# Fitting a helical minibinder to a bacterial DUF2283 protein

The target, a bacterial DUF2283 domain-containing protein, presents strands rich in valine, isoleucine and leucine, bordered by loops with polar groups. The chemical problem is to cover that greasy surface without stranding polar atoms that would otherwise hydrogen-bond to water.

Target sequence: MKLTYDPRYNVAYIYLQEKTVQVNTIQVSEQMNVDVAPDGTIYGIELLNVNQQLGADSQGKLIVVNEALGESSEIQLPL

The starting design, a helical minibinder of 74 residues: QNHASPLEILLAAIIVTIVLTLYERGISLEYLERMLKNFKKQNREAYKEALDMLEKVVTDPEMKEVIKRLKAEQ

The predicted pose of the binder on its target:
């Protein structure tokens, strides 16, 4: 699994699996697209406006909250 | 004991959002279950987190049954 960030467009991409087949892109929200194969396998996820959508600060820190467990963590975006 | 990494937790939350959004758009539970089973093969720890999140937030009886069955198959 690989996460990339393109600061020119403020876009992140999460690669779940190397694309070896044709995938369709489904727009999940205005700022989230999913690349999915016909069998339902998710190959990748594109996040637009990632600094604002994920609440990342100017240093690229993202806070992830698991409300089921009452836990939070930080992810450093590769800026 | 399983310790999900921050990235696995983020990925789980994203998968939950995708599944719930597609369900609201009328995508079948059969397709969504296949999507979740395929995701299990890609990242088992994030999959476990996603099922826990879905179990807490889903209110639809049919989807609740799917989630319960998937958790029992862990």

All structures and binding effects here are computed, not measured at the bench. Each round mutates the parent, meaning the best design so far, and only an improvement replaces it.

## Round 1: I14S

I14S, in the binder's first helix, is predicted to boost binding. Isoleucine touches target M32 and I45, while the smaller serine keeps only I45. Nearby, binder L10 gains target I14 and L47, and binder T17 picks up M32, although contacts farther away fade. Removing bulk may let the helix settle more closely. This design becomes the parent.

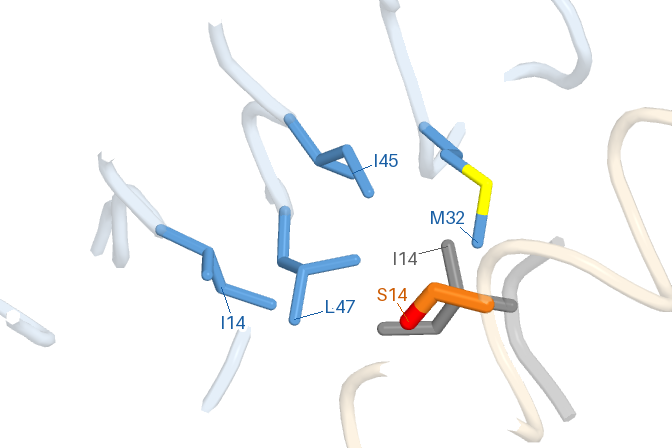
I14S beside target I14, M32, I45 and L47, with the old side chain gray, the new one orange and target residues blue. Dashes in these pictures mark polar contacts in a single prediction; the text goes by what most predictions agree on, which may be fewer bonds.

## Round 2: T17K and L22F

Together, the first-helix mutations T17K and L22F come out ahead in the prediction. Lysine keeps threonine's contact with target M32, and phenylalanine rests against target I26, which leucine only grazed. Fuller hydrophobic coverage is a plausible reason, but neither mutation can be credited alone. Both carry forward.

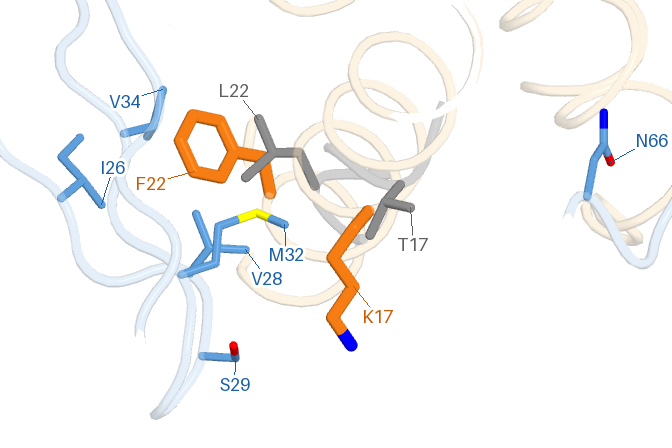
T17K and L22F with target I26, V28, M32 and V34.

## Round 3: F22W

F22W gives a poorer predicted binder. Tryptophan retains target I26 and extends to V28, V34 and V36, so lost contact does not explain the result. The larger ring may simply fit less comfortably, and phenylalanine stays.

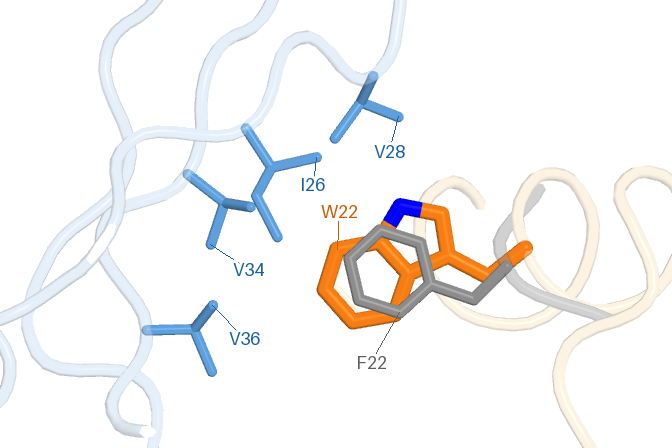
F22W with target I26, V28, V34 and V36.

## Round 4: E8Q

E8Q leaves predicted binding about the same. Glutamate and glutamine each just brush target M1 from the first helix, suggesting that the negative charge matters little here. The parent is kept.

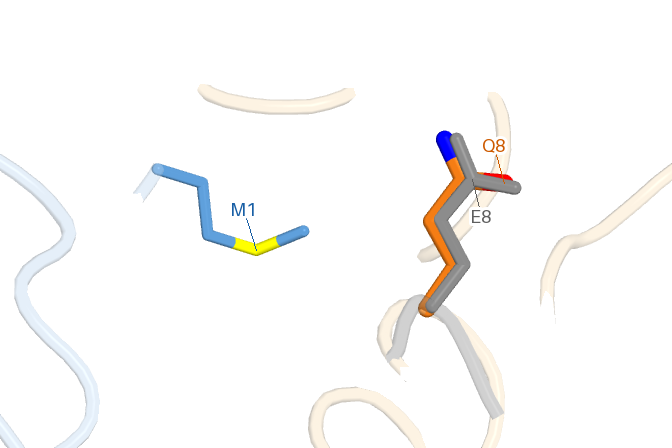
E8Q near target M1.

## Round 5: L10Y and R34H

The pair L10Y and R34H is inferior by the score. In the first helix, tyrosine keeps leucine's hydrophobic partners and adds target L62. In the second, histidine hydrogen-bonds to the backbone of target D39, a residue arginine hardly reached. However, binder S14 loses target I45, and binder Q42 loses target L16. Placing a hydroxyl among greasy residues could be costly, though either mutation may be responsible. Neither is kept.

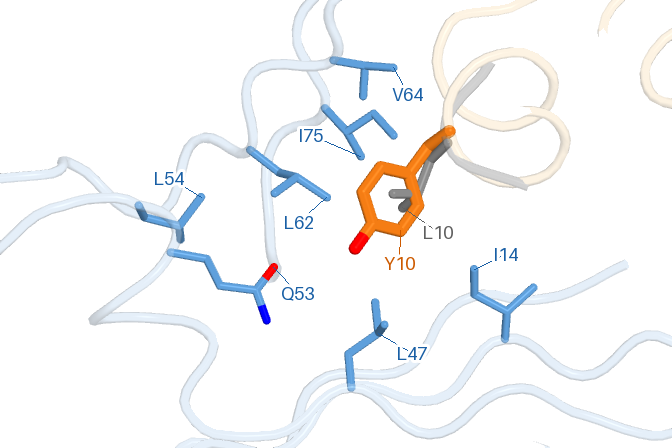
L10Y among target I14, L47, L62, V64 and I75.

## Round 6: L11F

L11F is predicted to diminish binding sharply. This first-helix leucine lies against target M1 and L16, and phenylalanine also reaches target I14. Meanwhile, binder L7 and F39 lose their respective contacts with M1 and L16. The ring seems to act as a wedge, displacing its neighbors, and it is discarded.

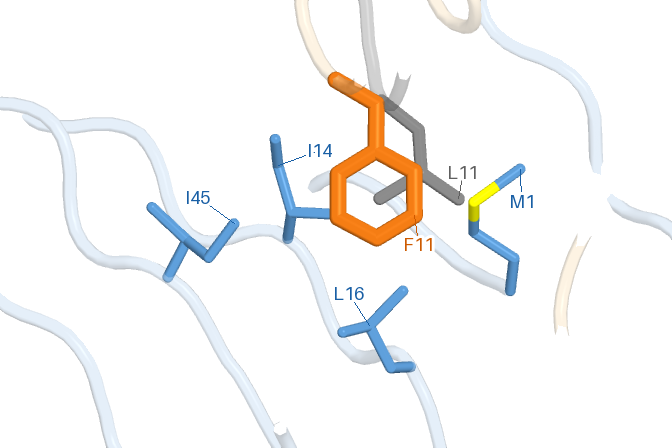
L11F with target M1, I14, L16 and I45.

## Round 7: K56L

With K56L, in the third helix, the prediction is essentially level. Both side chains lean on target A68 and L69, so lysine's hydrocarbon stem probably already supplies what leucine offers. Lysine remains.

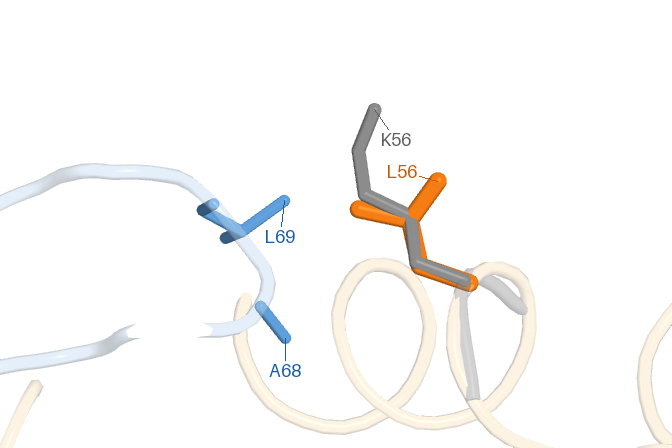
K56L beside target A68 and L69.

## Round 8: L11F and E49Q

Combining L11F with E49Q comes out far behind in the prediction. Phenylalanine again adds target I14 while binder L7 loses target M1. In the third helix, glutamine removes a negative charge near target E71 but gives up a hydrogen bond to target N66. Given round 6, L11F is the likely cause. Both mutations are dropped.

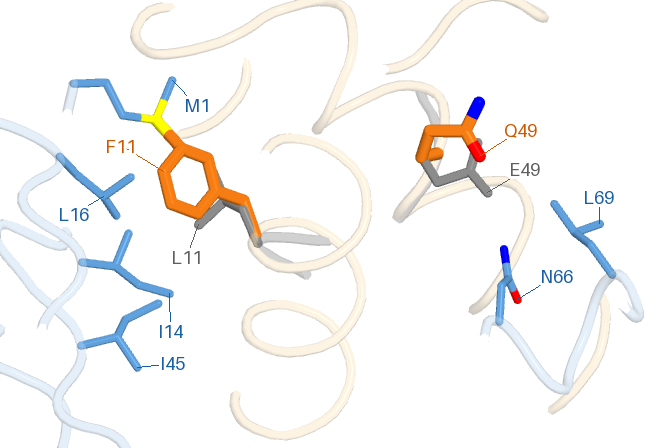
L11F and E49Q with target M1, I14, L16, N66 and L69.

## Round 9: I18A

The I18A variant is predicted to bind worse. From the first helix, isoleucine nestles among target V28, M32, V34, I42 and I45, whereas alanine only skims V28 and V34. Neighboring binder residues gain contacts, but apparently cannot replace a branched side chain in this hydrophobic patch. Isoleucine stays.

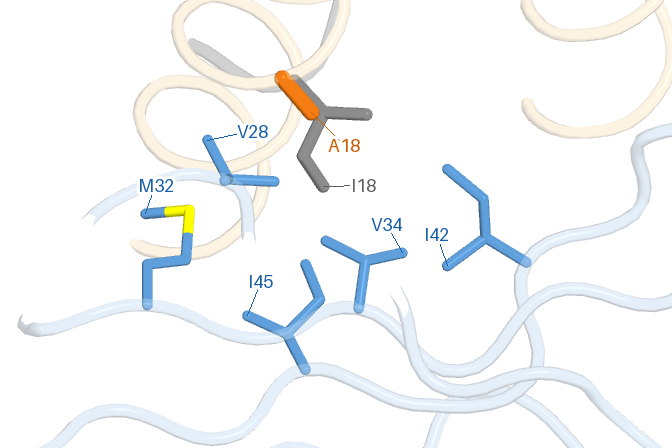
I18A among target V28, M32, V34, I42 and I45.

## Round 10: E49T

E49T makes no clear difference to predicted binding. Threonine forfeits glutamate's hydrogen bond to target N66 but avoids its like-charge encounter with target E71, and binder D52 gains target L69. These effects may roughly cancel. The parent stands.

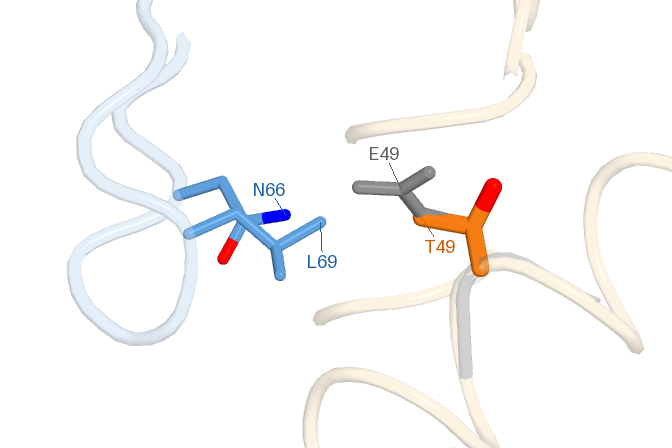
E49T near target N66 and L69.

## Round 11: E8R

Reversing a charge with E8R roughly ties with the parent in the prediction. Glutamate's glancing touch on target M1 gives way to an arginine with no stable partner. As in round 4, charge here appears unimportant, and the mutation is not adopted.

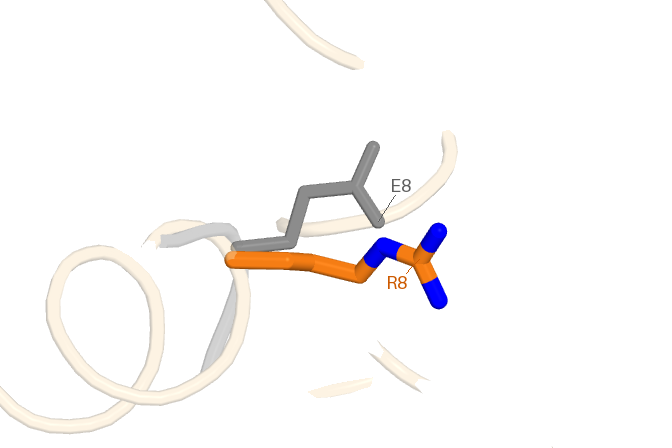
E8R, with the old binder laid onto the new pose and no target residue close enough to draw.

## Round 12: N38Y

N38Y, in the second helix, yields a much poorer predicted binder. Asparagine hydrogen-bonds to target T41 and the backbone of target D39. Tyrosine merely lies against D39, and binder F39 also loses target L16. This loop seems to need the reach and geometry of a short amide, so asparagine is retained.

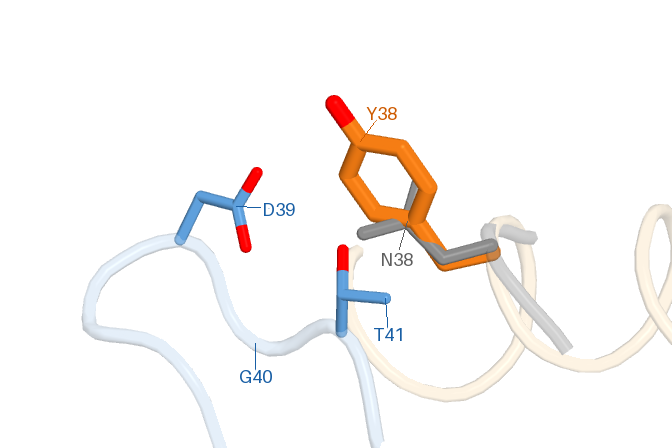
N38Y beside target D39, G40 and T41.

## Round 13: K17W and M35N

K17W with M35N is far inferior by the score. In the parent, the lysine touches target M32, while the second-helix methionine covers target G40 and I42. The variant cannot be placed reliably on the target, leaving its contacts unknown. Added bulk at position 17, lost hydrophobicity at 35, or both could be responsible. Neither carries forward.

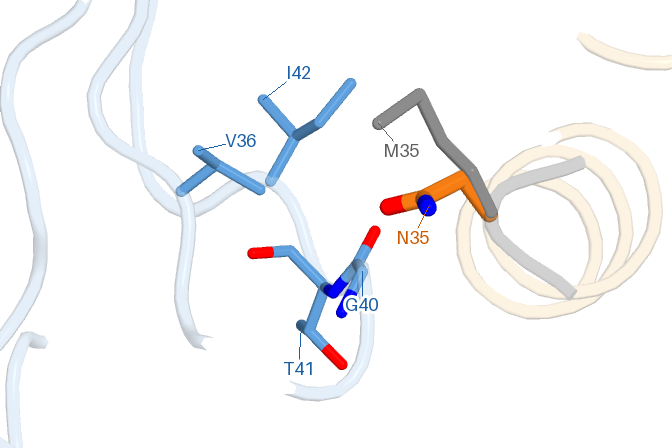
M35N laid onto the earlier design's pose, near target V36, G40, T41 and I42.

## Round 14: L11A

L11A produces a better predicted binder. Alanine gives up target L16 but keeps M1, while binder L7 gains target K2 and binder E8 settles against M1. Read alongside L11F, this suggests that space is tight here and a small side chain helps its neighbors approach. The variant becomes the parent.

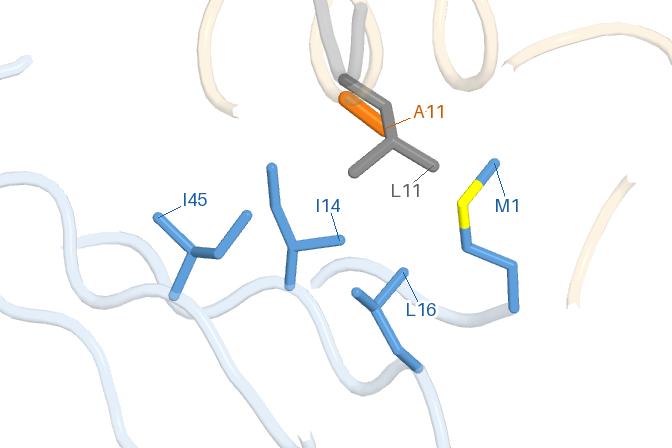
L11A with target M1, I14, L16 and I45.

## Round 15: F39R

Predicted binding diminishes steeply with F39R. The second-helix phenylalanine sits against target L16, and the arginine variant has no trustworthy modelled arrangement to compare. A charged group is probably a poor substitute for a nonpolar ring beside that leucine. Phenylalanine is kept.

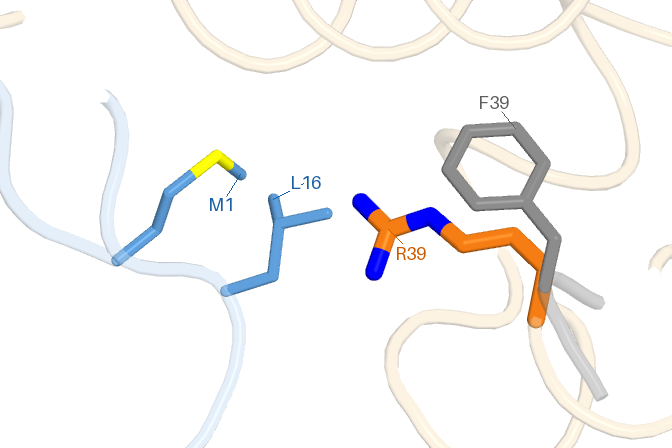
F39R near target M1 and L16.

## Round 16: L7W

L7W is predicted to bind much worse. Near the start of the first helix, leucine fits among target M1, K2, L3 and L62, but tryptophan retains only K2. Its broad, rigid ring likely cannot occupy the same space, and the mutation is set aside.

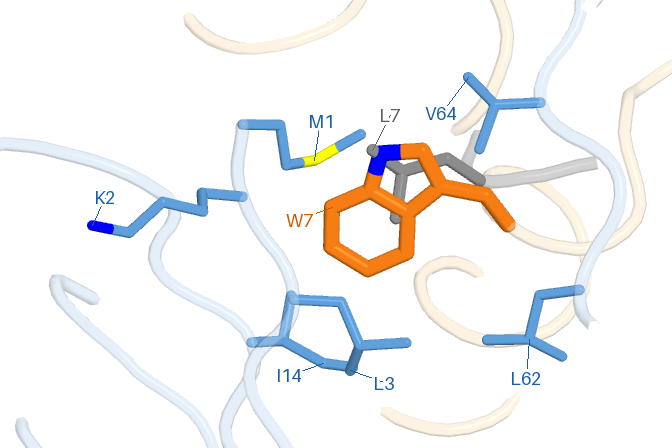
L7W with target M1, K2, L3 and L62.

## The resulting design

The best design comes from round 14 and carries L11A, I14S, T17K and L22F. It is predicted to bind far better than the start, with a confidently modelled interface.

Final sequence: QNHASPLEILAAASIVKIVLTFYERGISLEYLERMLKNFKKQNREAYKEALDMLEKVVTDPEMKEVIKRLKAEQ

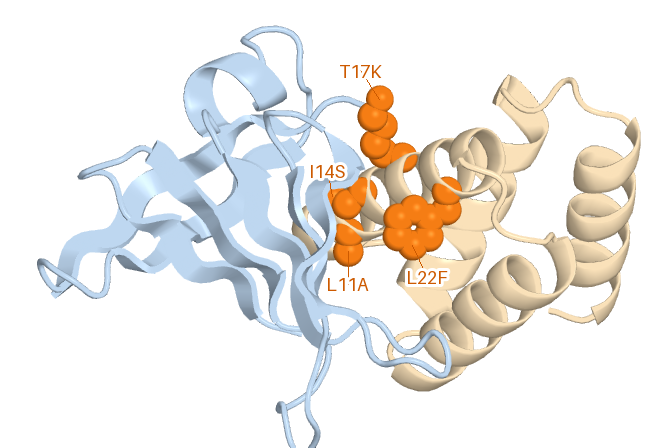
The final complex, with the target pale blue, the binder pale orange and side chains that differ from the start as orange spheres.

## What this target wants

The predictions favor a first helix that lays well-sized hydrophobic side chains along the target's strands. Binder L7 and L10 cover the region around target L3, binder I18 fills the patch around target V34 and I45, and binder F22 meets target I26. Between them, small residues are preferred: alanine at 11 and serine at 14.

On the second helix, the models support nonpolar M35 and F39 against target I42 and L16, with a short amide at 38 bonding to the loop at target D39 and T41. Binder R25 and Q42 also hydrogen-bond to the target's backbone, though neither is tested by mutation. Binder positions 8, 49 and 56 tolerate the substitutions tried.

The predictions argue against phenylalanine at 11, tryptophan at 7 or 22, tyrosine at 38, arginine at 39 and trimming 18 to alanine. They favor side chains matched to the available space, even where a larger one would touch more of the target.